A lone tyrosine sits in a loop of this binding site, next to a helical stretch rich in leucine and methionine. It belongs to our target, a Rhodobacterales protein of the polyketide cyclase / dehydrase and lipid transport family.

Target sequence: MPEVTVHTTINAPVEDVWTAWDDYAHIEKFNPNLSRSFLLDGSHNTGLGAERQCTMTDGKNFIQERIVDYQPNRRMKVEIFDGTFPLKENFATIDMRQTGPNKTELHFKMEFVPKYGLLGRLMVPMMKPQFRKLLGSLIDANKAYIERGEVVARAA

The starting design is an 86-residue minibinder: SNFDFLRGLSIEEVKEELENVKEFKKDFFKPQAELNAMLEALGPGGTPEEYEKLKKFNMFDEKDLKFVDDVEAFLKELLAEKEAAQ

A model of the two together, with the target as the first chain:
């Protein structure tokens, strides 16, 4: 399965890193690619099976995702099960590990199966740079949010 | 640009892949035309800035869409070649 991975070191204990991601309905605070994030109807706030929508800054493209692996202070894996992107299967996994008193390694992996059969597979090299750019912006802003309290600014 | 690895496809597989190309073009060539139409409807009040903002989340640029045209052309030629050999 095609994948892209980005990583960073966050100058914080793992519990602070986890808390930022566990605020599941409100990741737009640190994800600069989103205009909105909200829980789907009937979803619990976080934990295994929690469901949210993330709407992109164009107000038009979106993903809907569900937590399928939930290990506090270690791993959150979501399945992107619906949306506007040309993907058949799509997963996002955050892994975190504390490496010092105020130092946490964060790895963000996106796995994806493109639509459109063989053509979709041929397009993977063009898709990877776009995903890597989006994920890079996300983890850089997540680091700034956790370390310095910087919330993503949005136009009023 | 070398599509020779596709020559092993059966006639049925080539037809299926041409349908995948058709669906891709429907989904992405059409949205580009729709974006252009939206900007025309904005008229003189539409700004290049608004246009670039809408384009930010188009996954595929003009080079990518040309690549799709090249794949389609190859598959059409391959299909004609295989059908002539039938």
């Amino acid at each position: 399965m095609p994948e892209v991975t980005v990583h960073t070191t966050i100058n914080a204990p793992v519990e602070d890193v986890w808390t930022a991601w566990d605020d599941y309905a409100h990741i737009e605070k640190f994800n600069p690619n989103l205009s909105r994030s909200f829980l789907l109807d009937g979803s619990h706030n976080t934990g295994l099976g929690a469901e949210r929508q993330c709407t992109m800054t164009d107000g038009k493209n979106f993903i809907q995702e569900r937590i399928v692996d939930y290990q506090p202070n270690r791993r959150m894996k979501v399945e992107i099960f619906d949306g506007t992107f040309p993907l058949k299967e799509n997963f996002a996994t955050i892994d975190m590990r504390q490496t010092g008193p105020n130092k946490t390694e964060l790895h963000f992996k996106m796995e994806f199966v493109p639509k459109y059969g063989l053509l979709g597979r041929l397009m993977v090299p063009m898709m990877k740079p776009q995903f890597r750019k989006l994920l890079g912006s996300l983890i850089d802003a997540n680091k700034a949010y956790i370390e310095r309290g910087e919330v993503v600014a949005r136009a009023a | 640009s070398n599509f020779d690895f596709l020559r092993g496809l059966s006639i049925e597989e080539v037809k299926e892949e041409l349908e995948n190309v058709k669906e891709f073009k429907k989904d992405f060539f059409k949205p580009q035309a729709e974006l252009n139409a939206m900007l025309e409807a904005l008229g003189p009040g539409g700004t290049p800035e608004e246009y670039e903002k809408l384009k930010k989340f188009n996954m595929f640029d003009e080079k990518d869409l040309k690549f799709v045209d090249d794949v389609e052309a190859f598959l059409k030629e391959l299909l004609a070649e295989k059908e002539a050999a039938q």

Every structure and outcome here is computed rather than measured. Each mutant edits the best binder so far, called the reference, and is compared with it.

## Positions 59 and 80

The first mutant combines M to F at position 59 with A to K at position 80. Loop residue M59 touches target P86, M127 and F131, while A80, in helix 4, has no lasting contact. Does the pair improve binding?

Result: Yes, predicted binding improves, and this becomes the reference. F59 nestles against target F85, Q130, F131 and L134, while K80 stays clear. The ring plausibly suits its aromatic neighbours, though this mutant cannot separate the edits.

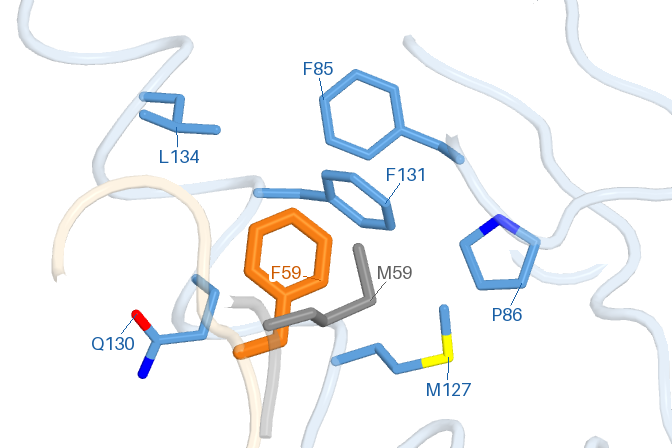
M to F at position 59, old side chain gray and new orange, with target residues including F85, F131 and L134 in blue. Here and below, any dashes link polar atoms that lie close in one sampled model; some don't hold up in repeat predictions, and the text doesn't count them.

## Position 24

In helix 2, F24 rests against target Y116, L119 and M123. Does F to Y at position 24 cost us anything?

Result: Yes, modelled binding weakens. Y24 keeps those partners and adds target P86, but binder V71 loses target L119. The hydroxyl may be awkward in such greasy surroundings.

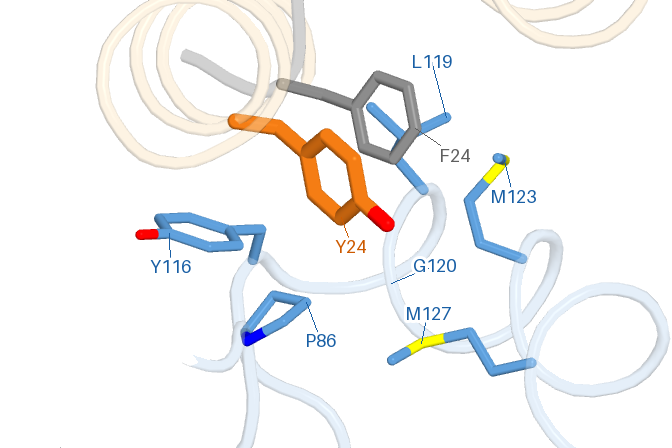
F to Y at position 24, with target P86, Y116, L119 and M123.

## Positions 5 and 20

F5, in helix 1, touches target L122, and N20, in helix 2, touches target Y116. The claim is that F to H at position 5 plus N to D at position 20 makes a better binder. Agree or disagree?

Result: Disagree; predicted binding is far worse. H5 only grazes L122, while D20 stays against Y116. Lost hydrophobic contact or the new negative charge could be responsible.

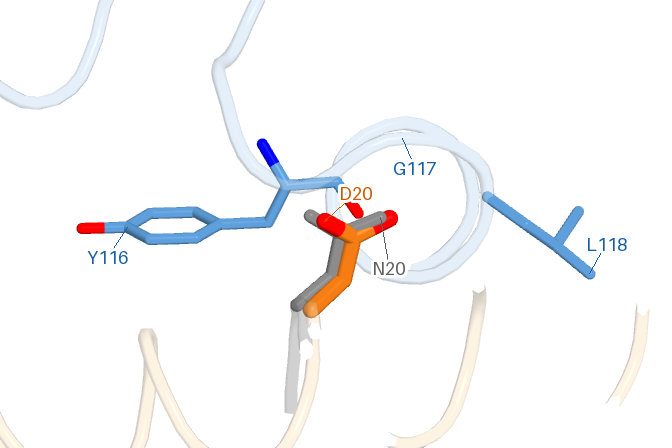
N to D at position 20, with target Y116, G117 and L118.

## Position 60

Loop residue F60 lies against target M123, M126 and M127. If the budget covers only improvements, does F to Y at position 60 qualify?

Result: It doesn't; computed binding falls sharply. Y60 retains only M123, suggesting that this methionine patch accommodates a polar hydroxyl poorly.

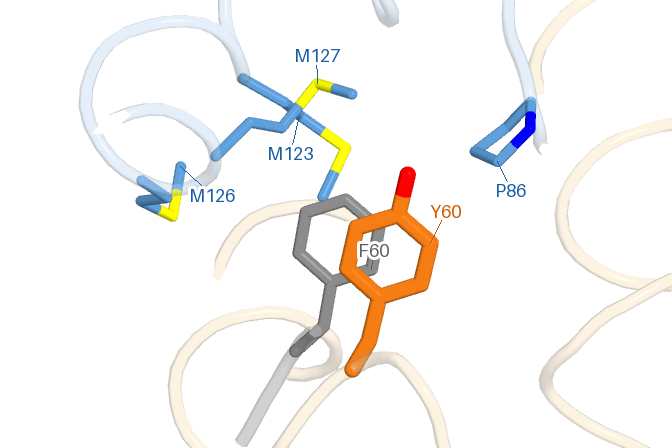
F to Y at position 60, with target M123, M126 and M127.

## Positions 24 and 38

Here F to Y at position 24 joins M to Q at position 38, both in helix 2. F24 meets target Y116, L119 and M123, while M38 has no regular partner. Should we worry about binding?

Result: Yes, it is predicted to worsen. Y24 keeps the same neighbours, and Q38 just brushes target K60. The glutamine does not rescue the tyrosine edit.

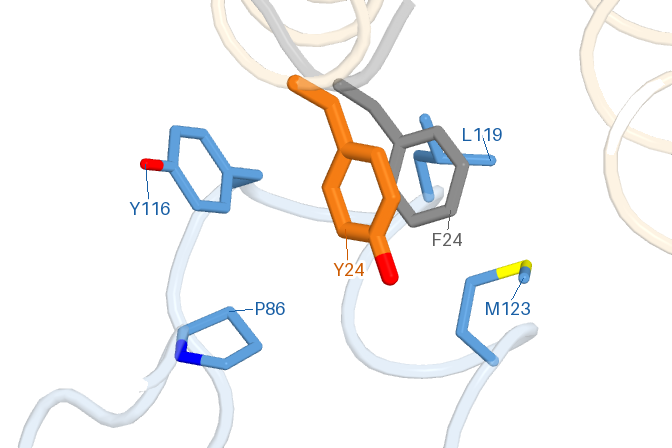
F to Y at position 24 in the double mutant, with target Y116, L119 and M123.

## Position 59

F59 contacts target F85, Q130, F131 and L134. Does reverting it, F to M at position 59, improve binding?

Result: No, predicted binding gets worse. M59 reaches only F85. Since binder K80 stays in place, this isolates a benefit of phenylalanine, whose broad ring probably covers the patch better.

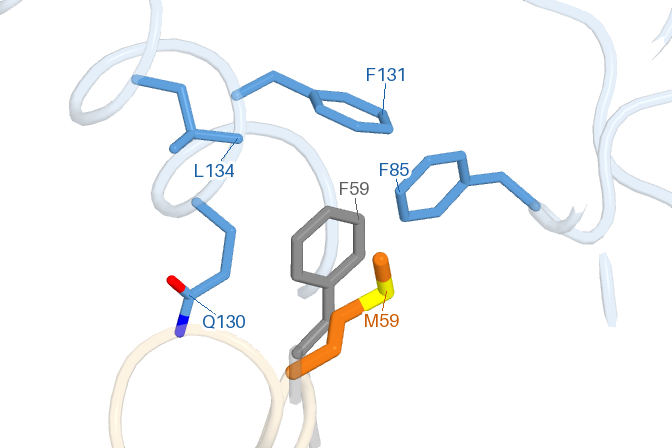
F to M at position 59, with target F85, Q130, F131 and L134.

## Methionine at position 24

F to M at position 24 puts a flexible chain where the ring meets target Y116, L119 and M123. Does that cost anything?

Result: Yes, the predicted loss is large. M24 touches the same residues, so its partners alone don't explain the drop. With tyrosine also faring worse, the spot seems to favor a ring without a polar tip.

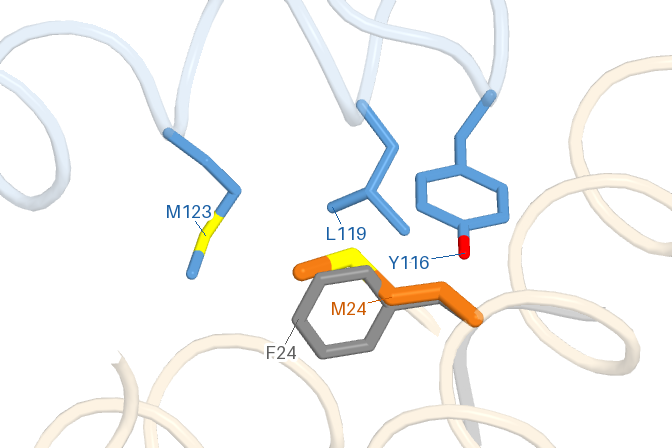
F to M at position 24, with target Y116, L119 and M123.

## Asparagine at position 59

F to N at position 59 substitutes a small amide for the ring beside target F85, Q130, F131 and L134. Would you agree that this makes a better binder?

Result: Disagree; modelled binding is far worse. N59 holds no stable contact, the binder shifts, and its K56 loses hydrogen bonds to target P32 and N33. Phenylalanine over methionine over asparagine suggests a need for hydrophobic bulk.

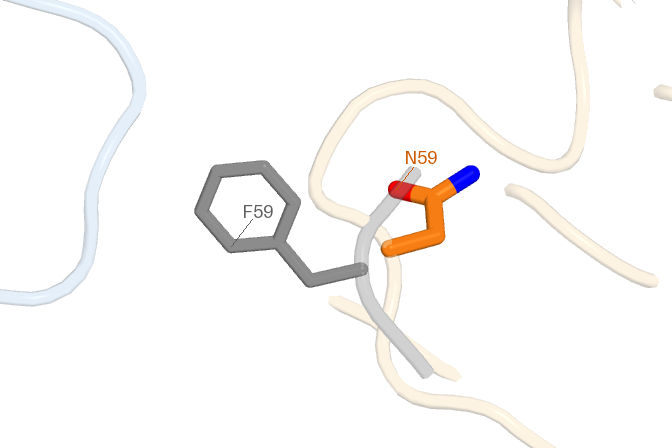
F to N at position 59, with the old binder overlaid on the new pose and no target residue near enough to draw.

## Positions 56 and 67

K56, in helix 3, hydrogen-bonds to the target's N33 and P32 backbone and touches its L134. F67, in helix 4, meets target L122, M123 and M126. Does K to N at position 56 with F to W at position 67 earn a place in an improvements-only budget?

Result: It doesn't; predicted binding drops steeply. N56 loses hold of the target, W67 adds target L119, and the binder repositions. Asparagine may be too short, tryptophan too bulky, or both.

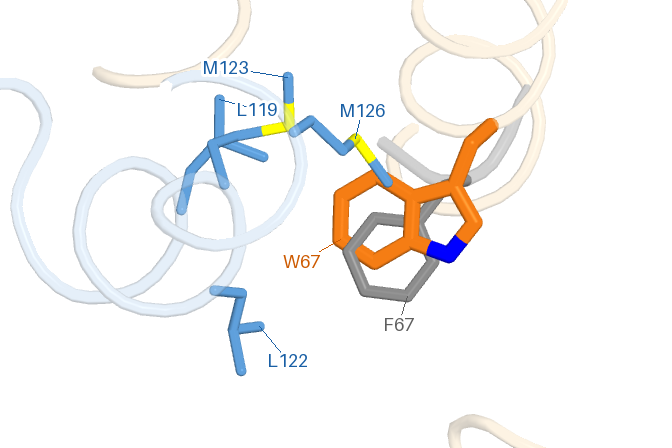
F to W at position 67, with target L119, L122, M123 and M126.

## Position 57

Loop residue F57 sits among target N33, M56, D58, F85 and L134. Is F to I at position 57 cause for concern?

Result: Yes, binding is expected to weaken. I57 merely skims D58, and neighbouring binder K56 loses its hydrogen bonds to the target. Isoleucine is hydrophobic too, but likely lacks the ring's reach.

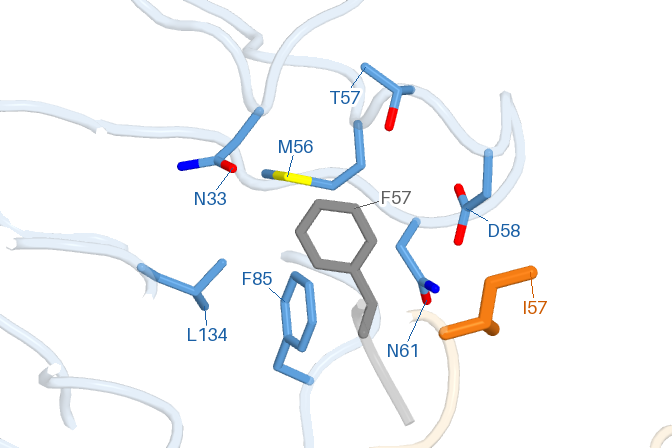
F to I at position 57, with target N33, M56, D58, F85 and L134.

## Position 31

P31, in helix 2, makes no sustained contact with the target. Does P to N at position 31 improve binding?

Result: Yes, predicted binding rises, and this mutant becomes the reference. N31 hardly reaches target K60, but binder E34 now contacts that lysine, and binder D27 forms a salt bridge with target K115. Binder V21 and F28 give up some packing. Removing proline may let the helix settle with its acidic side chains nearer the lysines.

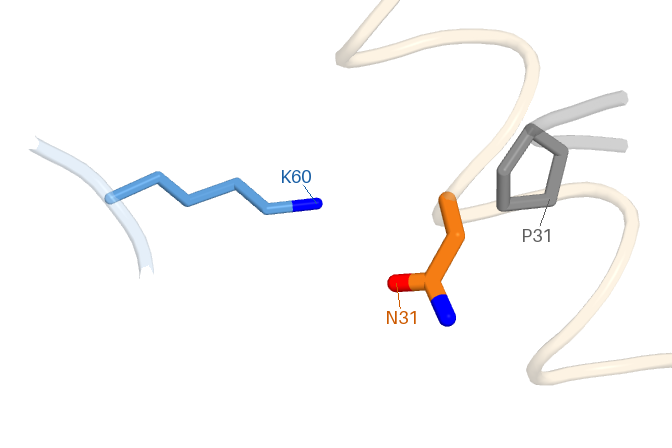
P to N at position 31, with target K60.

## Positions 17 and 34

In helix 2, E17 touches target L118 and hydrogen-bonds to its backbone, while E34 forms a salt bridge with target K60. Is there a price for E to M at position 17 plus E to L at position 34?

Result: Yes, a heavy one in predicted binding. M17 lies against target L118, L119 and L122, L34 faintly touches target N61, T84 and F85, and the binder moves. The added greasy contact apparently cannot replace the polar links, though neither edit is isolated.

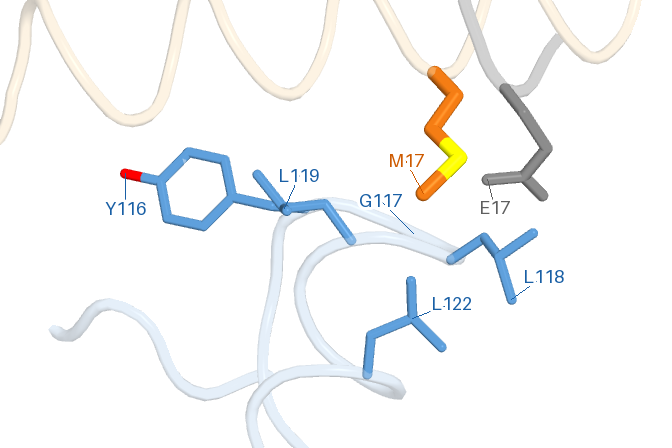
E to M at position 17, with target L118, L119 and L122.

## Positions 5 and 17

F5 leans on target L122, and E17 holds target L118. Suppose F to H at position 5 with E to T at position 17 is billed as a better binder. Do you agree?

Result: Disagree; the prediction is about equal. H5 and T17 make only glancing contacts, but binder L6 and V21 pick up target L122 and L119 respectively, perhaps compensating. Tolerance of H5 here casts suspicion on D20 in the earlier pair, without proving it responsible.

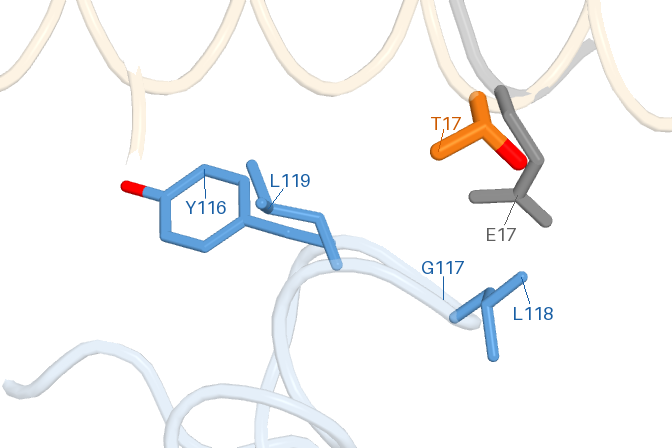
E to T at position 17, with target Y116, L118 and L119.

## Position 53

K53, in helix 3, touches target T57 and hydrogen-bonds through its backbone to target T57 and D58. If we pay only for gains, does K to R at position 53 qualify?

Result: It doesn't; computed binding is flat, so lysine stays. R53 makes the same contacts, probably because the hydrogen bonds don't use its side chain.

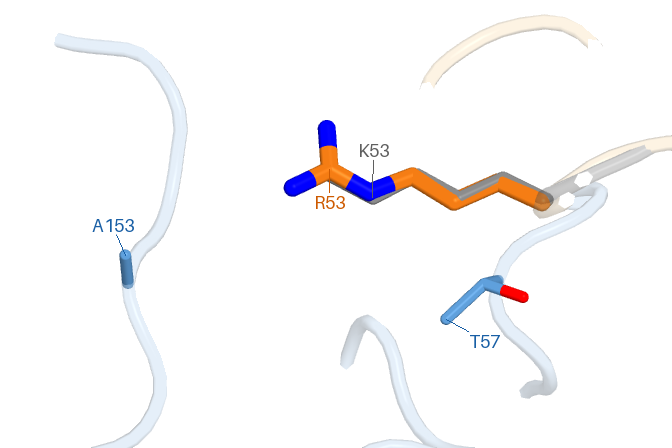
K to R at position 53, with target T57 and A153.

## Position 69

D69, in helix 4, has no consistent target partner. Should we fear that D to E at position 69 wrecks binding?

Result: No, predicted binding holds, and the reference is unchanged. E69 also stays off the target, so a longer side chain of the same charge likely matters little.

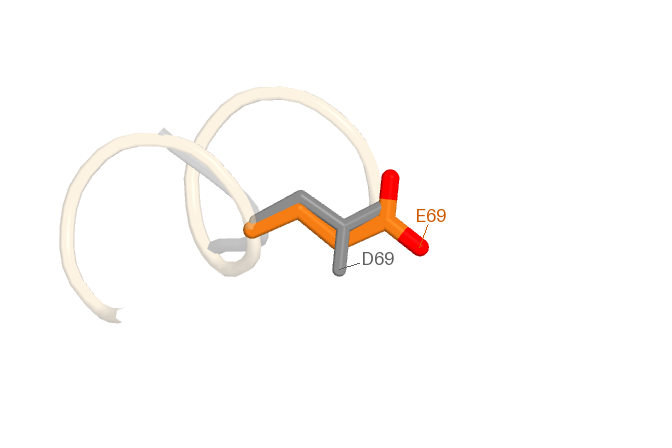
D to E at position 69, with no target residue close enough to show.

## What the target wants

The best design carries M to F at position 59, A to K at position 80 and P to N at position 31. It is predicted to bind far better than the start, with a confidently modelled interface.

Final sequence: SNFDFLRGLSIEEVKEELENVKEFKKDFFKNQAELNAMLEALGPGGTPEEYEKLKKFNFFDEKDLKFVDDVEAFLKELLKEKEAAQ

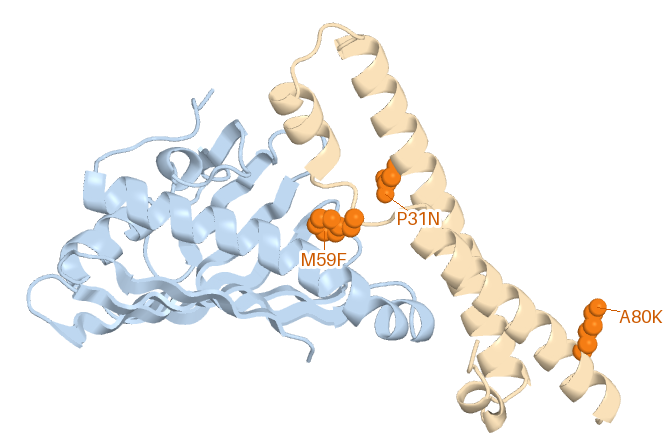
The final complex, target pale blue and binder pale orange, with side chains that differ from the start as orange spheres.

The predictions favor phenylalanine at binder positions 24, 57, 59 and 60, set against the target's aromatic residues, leucines and methionines. Around that core, the favored design keeps polar links from binder K56 to target N33, D27 to target K115 and Y116, and E34 to target K60. Asparagine is preferred to proline at position 31, while positions 53 and 69 tolerate swaps that keep the charge.

The predictions argue against hydroxyls at 24 or 60 and against giving up the ring at 24, 57 or 59. Aspartate at 20, asparagine at 56, tryptophan at 67 and hydrophobic replacements at 17 and 34 also warrant caution, though that evidence comes only from paired edits.